# Shaping a nanobody against a DUF953 protein from Gemella

A cysteine sits in a loop just ahead of a proline and a phenylalanine, at the start of a Cys-Pro-Phe-Cys motif. It is the most distinctive residue of this site on our target, a DUF953 domain-containing protein from an unclassified Gemella. All structures and outcomes here are predictions from computer models, and none has been checked by experiment.

Target sequence: MMQTFEENIKNFLKIISDDAQNKLSTEEGAIVFVGRSSCPFCRKFAPKLKNVVDQLEKNVYFVDSENVFDNNLVSFREKYNIKTVPALLILKNNEVKVVMDSSLSEKEIENFILA

Starting nanobody: QVQLVESGGGLVQAGGSLRLSCAASGRTSSIYLVGWFRQAPGKERESVAAIGLSDGIAHYADSVKGRFTISRDNSKNTVYLQMNSLKPEDTAVYYCAASEDDEYGGPPRFDYWGQGTQVTVSS

Numbering runs sequentially along each chain and follows no antibody scheme. Every mutation is in the nanobody, and each design is built from and compared with the current lead. We begin with the starting nanobody, which the model cannot place reliably on the target.

## The three binding loops

What happens if we make Gly52→Tyr and His59→Val in CDR2, with Pro107→Ala in CDR3?

Result: The design is predicted to bind more weakly, and the start remains the current lead. Neither has a dependable position on the target, so contacts cannot explain the difference.

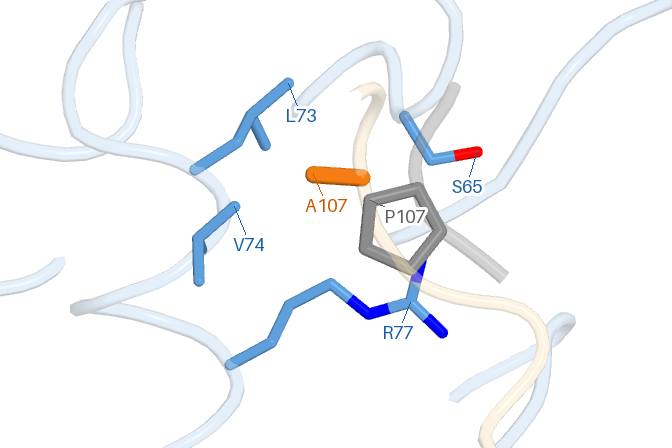
Pro107→Ala with target Ser65, Leu73, Val74 and Arg77; in the close-ups, old side chains are gray, new ones orange and target residues blue. The close-ups each come from a single predicted structure, whose polar contacts are dashed; some don't hold up in repeat predictions, and the text doesn't count them.

What about Gly52→Phe in CDR2, with Asp101→Ser and Tyr104→Arg in CDR3?

Result: The modelled interaction gets weaker, and the placement is still uncertain. Both designs put a ring where Gly52 has no side chain, but neither tests that mutation alone.

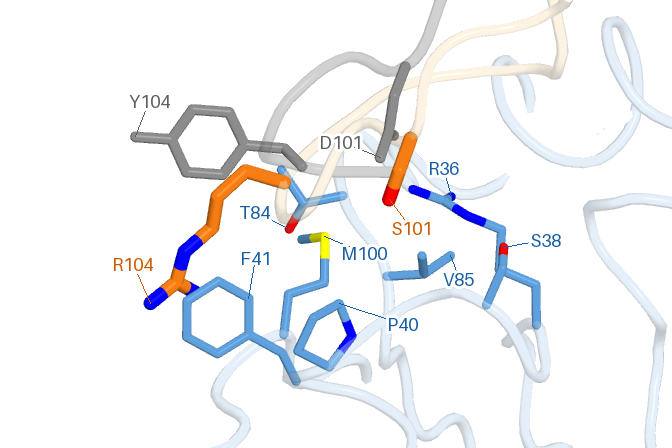
Tyr104→Arg and Asp101→Ser with target residues including Arg36, Ser38, Phe41 and Val85.

How does the nanobody respond to Tyr32→Phe in CDR1 and Pro108→Val in CDR3?

Result: The pair is expected to enhance affinity, and this design becomes the current lead. A credible complex now appears. Phe32 rests against target Arg36 and Ser38, while Val108 grazes target Arg36, Ser65, Glu66 and Val68. Removing a hydroxyl may make the ring easier to bury, and replacing proline frees the backbone, though we cannot divide the credit.

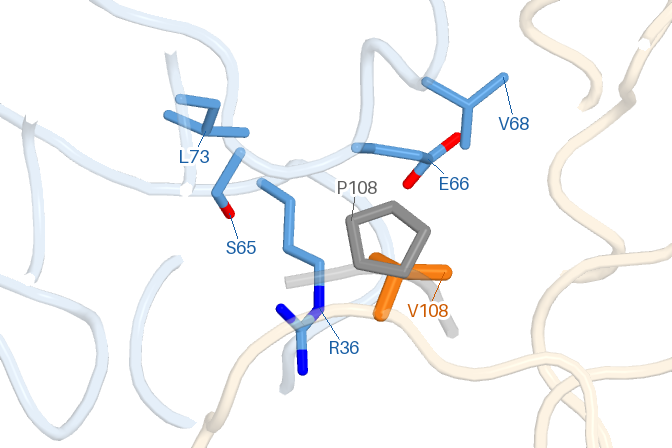
Pro108→Val with target Arg36, Ser65, Glu66, Val68 and Leu73.

## The target loop from Ser65 to Phe69

What follows from Ser54→Ile, Ile57→Thr and His59→Trp in CDR2, plus Tyr104→Asp in CDR3?

Result: This design is predicted to bind more tightly and takes over as the current lead. His59 lay against target Glu66 and Phe69, hydrogen bonding to the glutamate. Trp59 gives up that bond but extends the contact to Asp64 and Asn67, so a broad ring plausibly suits this surface. Ile54 settles on target Ser38, which Ser54 only brushed.

Thr57 loosens the contact with target Glu6, and position 104 stays at the fringe of target Thr84 and Val85. Target Glu66 also gains Phe32 as a partner, while losing Leu33's packing and the nearby negative charge of nanobody Asp55. Any of these shifts could contribute.

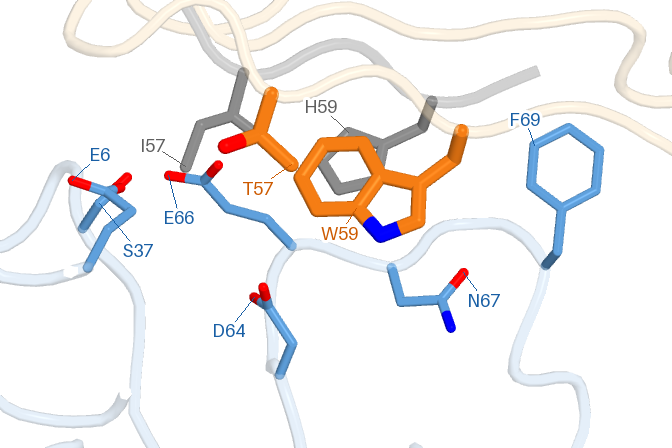
His59→Trp and Ile57→Thr with target Glu6, Asp64, Glu66, Asn67 and Phe69.

Where do Phe32→Trp, Trp59→Leu, Val108→Glu and Phe110→Met take us?

Result: Predicted affinity falls sharply, and the current lead stays. The model can no longer settle on a complex. In that lead, Phe32, Trp59 and Val108 all touch target Glu66, and Phe110 of CDR3 leans on target Val68. Leucine offers less surface than tryptophan, and Glu108 would bring a like charge toward Glu66. Both are possible causes.

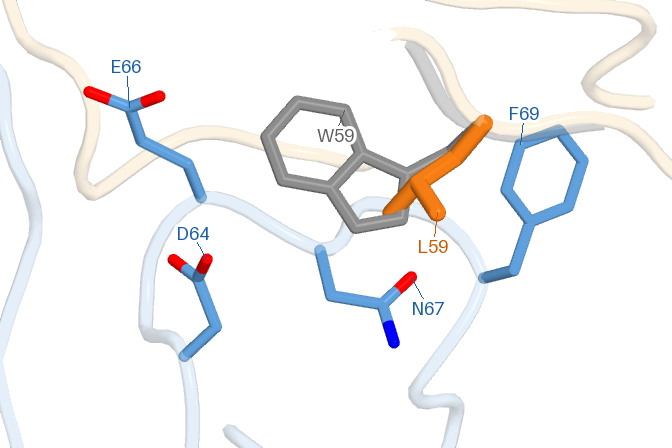
Trp59→Leu, laid onto the earlier design's pose, with target Asp64, Glu66, Asn67 and Phe69.

## CDR3 and its neighbours

Within CDR3, what do Gly105→Tyr, Val108→Thr and Phe110→Ile do?

Result: The modelled interaction gets much weaker, with no reliable placement, so we drop them. In the current lead, the backbone of Gly105 hydrogen bonds to target Arg77 and to the backbone of target Val85. Adding a side chain there, making position 108 polar and removing the ring beside target Val68 disturb several contacts at once.

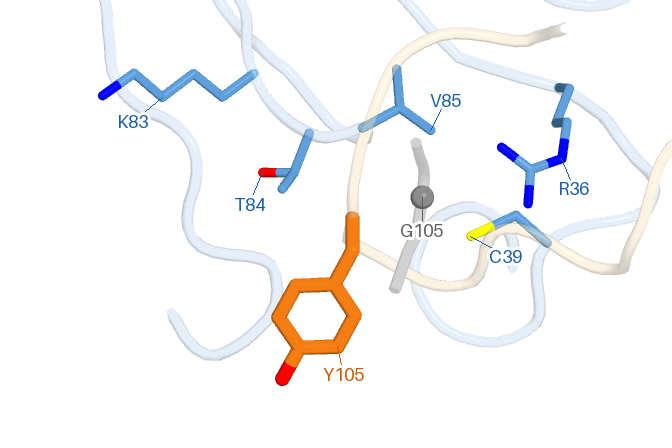
Gly105→Tyr with target Arg36, Cys39, Lys83, Thr84 and Val85.

Suppose we rewrite consecutive residues with Asp104→Lys, Gly105→His, Gly106→Asp and Pro107→Val. What then?

Result: The set is expected to reduce affinity greatly and is not kept. No convincing complex forms. Besides the bonds from Gly105, this stretch supplies a backbone hydrogen bond from Gly106 to target Arg36, and it sets Pro107 against target Arg77. Glycine and proline have unusual backbone preferences, so replacing them together may reshape the loop.

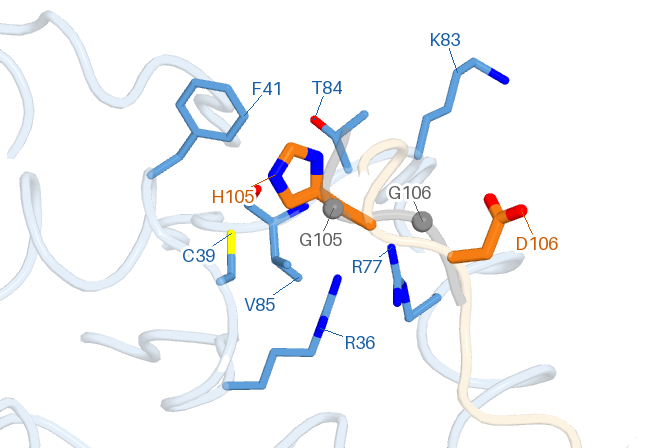
Gly105→His and Gly106→Asp with target residues including Arg36, Cys39, Arg77 and Val85.

How do Phe32→Tyr in CDR1 and Glu103→Pro in CDR3 compare with the current lead?

Result: This version is predicted to bind more weakly and is set aside. Tyr32 keeps the contact with target Ser38 but loses Glu66, while Pro103 skims target Phe41 just as the glutamate did. The lost contact suggests that the hydroxyl is unhelpful, although proline may also strain CDR3.

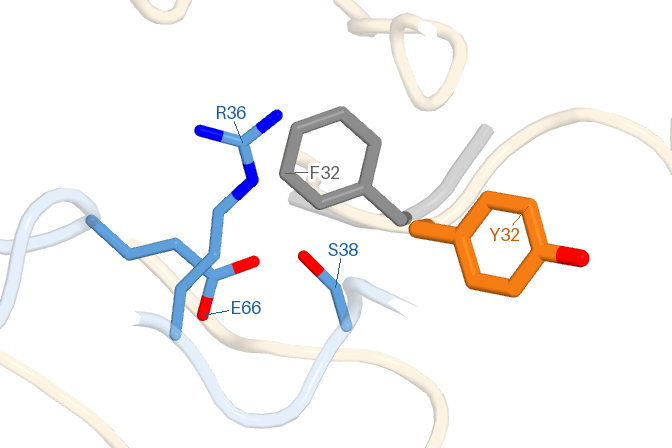
Phe32→Tyr with target Arg36, Ser38 and Glu66.

What is the effect of Ile54→Ala and Thr57→Gly in CDR2, with Asp104→Tyr and Phe110→Tyr in CDR3?

Result: A much weaker interaction is predicted, and the current lead stands. The placement becomes uncertain. Positions 57 and 104 make only light contact in that lead, so suspicion falls more naturally on trimming Ile54 at target Ser38 or adding a hydroxyl near the nonpolar target Val68.

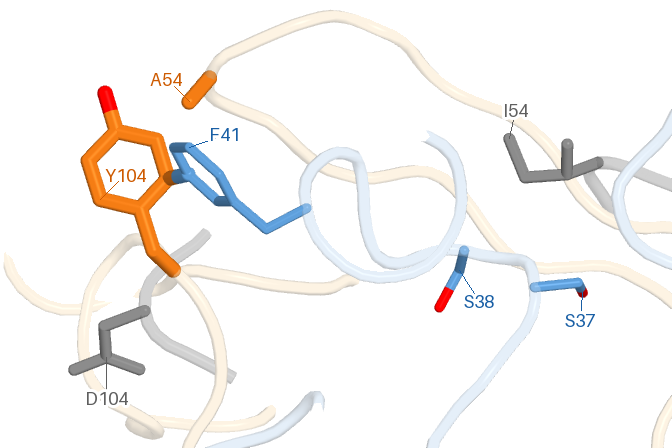
Asp104→Tyr and Ile54→Ala with target Ser37, Ser38 and Phe41.

Take one mutation per loop: Leu33→Pro, Asp55→Asn and Gly106→Asn. How does that fare?

Result: Modelled binding weakens markedly, no trustworthy complex remains, and we discard the design. Asn55 would remove a negative charge near target Glu6, which looks reasonable. However, proline constrains the backbone next to Phe32, and Asn106 replaces the glycine that bonds to target Arg36. Changes in loop shape could outweigh any relief of charge.

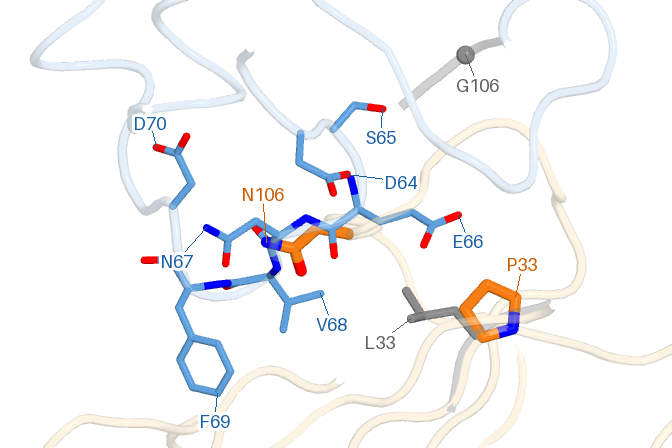
Gly106→Asn and Leu33→Pro, laid onto the earlier design's pose, with the target stretch from Asp64 to Asp70.

What do you expect from Gly52→Asp in CDR2 and Phe110→Pro in CDR3?

Result: The pair is expected to reduce affinity severely and is not carried forward. The nanobody loses its defined position. Gly52 lies at the edge of target Glu66, where an aspartate could be crowded or repelled, and proline cannot offer target Val68 the flat face of a phenylalanine.

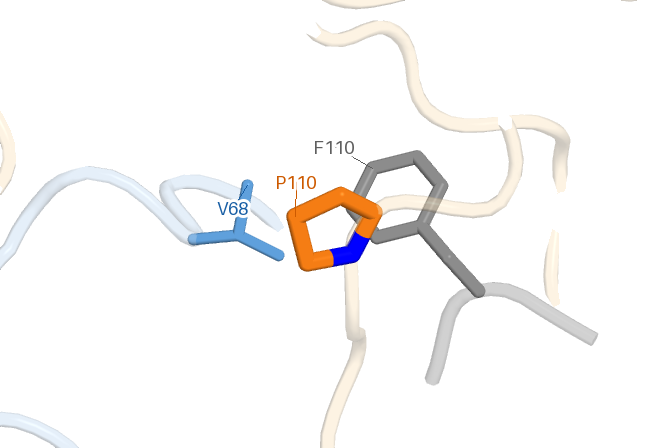
Phe110→Pro with target Val68.

## Target Glu6 and the cysteine motif

And what of Asp55→Ser in CDR2 with Glu103→Met in CDR3?

Result: The modelled interaction gets stronger, giving us a new current lead. Asp55 hydrogen bonded to target Ser37 but held its negative charge close to target Glu6. Ser55 loses the bond and stays against Glu6 without the repulsion. Met103 lies on target Pro40, whereas the glutamate only grazed Phe41. Trading acids for neutral side chains plausibly helps at either spot.

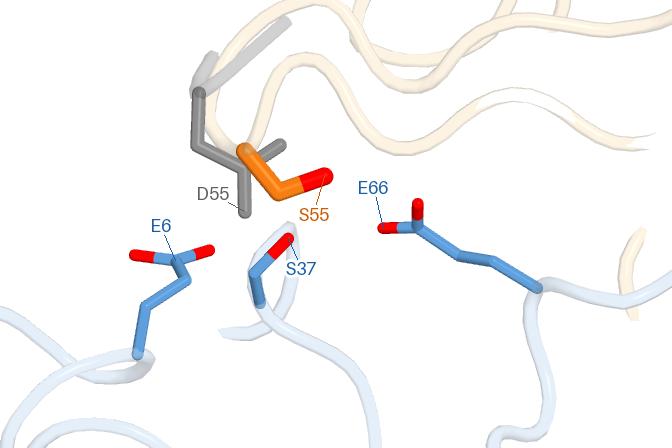
Asp55→Ser with target Glu6, Ser37 and Glu66.

What changes with Glu100→Asp, Gly105→Phe and Arg109→Thr, all in CDR3?

Result: The nanobody is predicted to bind more tightly, and all three mutations join the current lead. Phe105 covers target Cys39, Pro40 and Phe41, a nonpolar patch well suited to an aromatic ring. It retains the backbone hydrogen bond to target Arg77 but gives up the one to Val85.

Nearby, Gly106 loses its bond to target Arg36, Phe32 picks up contact with that arginine, and Val108 shifts from it to target Val68. Positions 100 and 109 have no steady contact before or after, making Phe105 the likeliest contributor, though it is not tested alone.

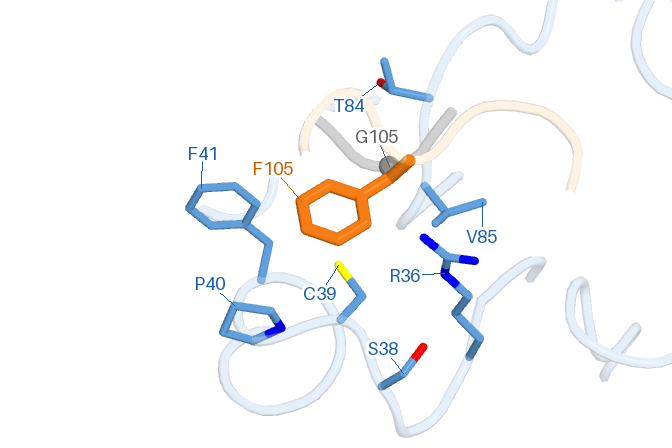
Gly105→Phe with target residues including Cys39, Pro40, Phe41 and Val85.

## The aromatic contacts across the site

How does the complex respond to Phe32→His, Trp59→His, Phe105→Gly and Val108→Pro?

Result: Predicted binding is far weaker, so the current lead is unchanged. The nanobody still docks, letting us see what goes missing. His32 keeps only target Ser38, His59 no longer reaches target Asp64, and Pro108 loses the packing with target Val68. Gly105 regains its bond to target Val85 but no longer covers the cysteine patch.

Ser55 trades target Glu6 for a hydrogen bond to Ser37, and nanobody Ala61 and Met103 pick up target Phe69 and Pro40, respectively. These gains apparently cannot replace the lost packing.

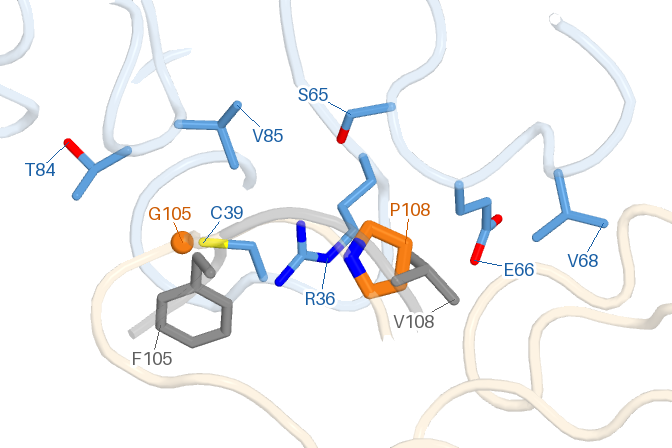
Phe105→Gly and Val108→Pro with target residues including Arg36, Cys39, Glu66, Val68 and Val85.

What comes of Met103→Glu and Phe110→Tyr in CDR3?

Result: The modelled interaction gets far weaker, the placement becomes unreliable, and we keep neither mutation. Met103 has no steady contact in the current lead, and earlier leads dock with Glu103. That points tentatively to the new hydroxyl at position 110, near target Val68.

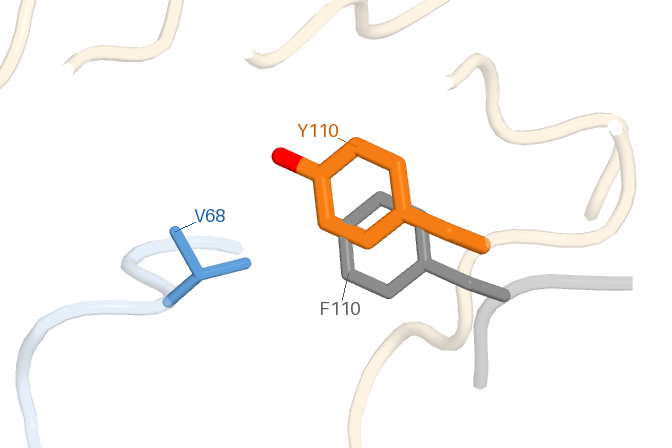
Phe110→Tyr with target Val68.

Now consider Phe32→Trp in CDR1 with Phe105→Arg in CDR3. Which way does it go?

Result: These mutations are expected to reduce affinity substantially, and the current lead holds. Trp32 touches the same target residues as Phe32. Arg105 keeps target Phe41 and the backbone bond to Arg77, but leaves Cys39 and Pro40 for Thr84 and Val85, while Met103 gains target Phe41. A flexible, charged side chain probably makes a poor cover for the nonpolar patch, though the bulkier Trp32 may also carry a cost.

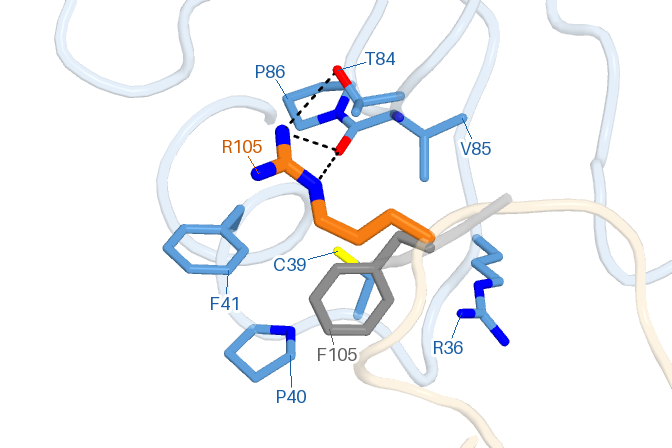
Phe105→Arg with target residues including Cys39, Pro40, Phe41, Thr84 and Val85.

What happens with Phe32→Leu in CDR1, plus Phe105→Tyr and Pro107→Thr in CDR3?

Result: The design is predicted to bind much more weakly and is dropped. Without a reliable complex, we can only infer why. Leu32 lacks the ring that spans target Arg36, Ser38 and Glu66, and Tyr105 brings a hydroxyl toward the cysteine patch. Pro107 merely brushes target Val74 and Arg77 but may support the loop's shape.

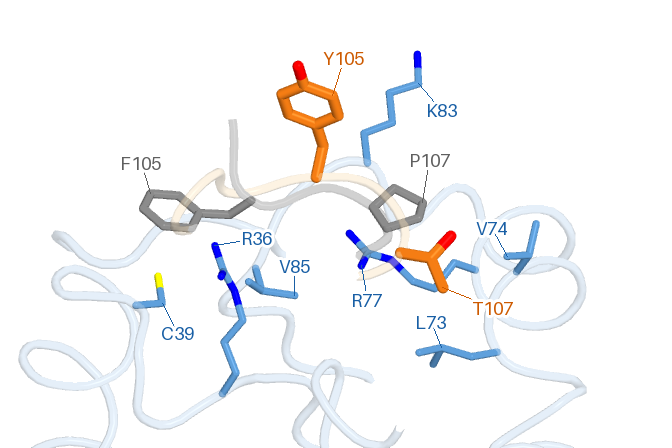
Phe105→Tyr and Pro107→Thr with target residues including Arg36, Cys39, Val74 and Arg77.

## What this target wants from a binder

The best design overall is the lead that introduces Glu100→Asp, Gly105→Phe and Arg109→Thr. It also carries Tyr32→Phe, Ser54→Ile, Asp55→Ser, Ile57→Thr, His59→Trp, Glu103→Met, Tyr104→Asp and Pro108→Val. It is predicted to bind far more tightly than the start, although confidence in its modelled interface is only moderate.

Final nanobody: QVQLVESGGGLVQAGGSLRLSCAASGRTSSIFLVGWFRQAPGKERESVAAIGLISGTAWYADSVKGRFTISRDNSKNTVYLQMNSLKPEDTAVYYCAASDDDMDFGPVTFDYWGQGTQVTVSS

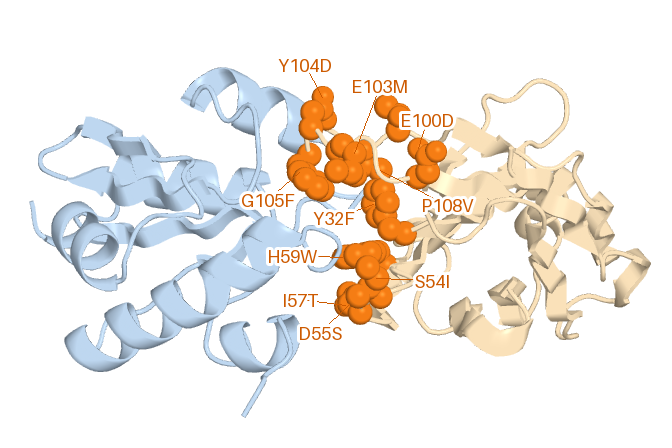
The whole final complex, with the target pale blue, the nanobody pale orange and side chains that differ from the start as orange spheres.

The predictions favor an interface built on aromatic side chains. Nanobody Phe105 covers target Cys39, Pro40 and Phe41 while its backbone bonds to Arg77. Phe32 bridges target Arg36, Ser38 and Glu66. Trp59 spreads over target Asp64, Glu66, Asn67 and Phe69, with framework Ser47 also meeting Phe69. Phe110 and the compact, nonpolar Val108 share target Val68. Around these, the models favor a hydrophobic Ile54 against target Ser38 and a small, neutral Ser55 beside target Glu6.

They disfavor acids close to target Glu6 or Glu66, a charged side chain over the cysteine patch, and smaller replacements for the rings. Because mutations always come in groups, each preference is an inference. Even so, similar side chains do not appear interchangeable: every design that replaces Phe32, Phe105 or Phe110, including those that use tyrosine, is predicted to bind more weakly.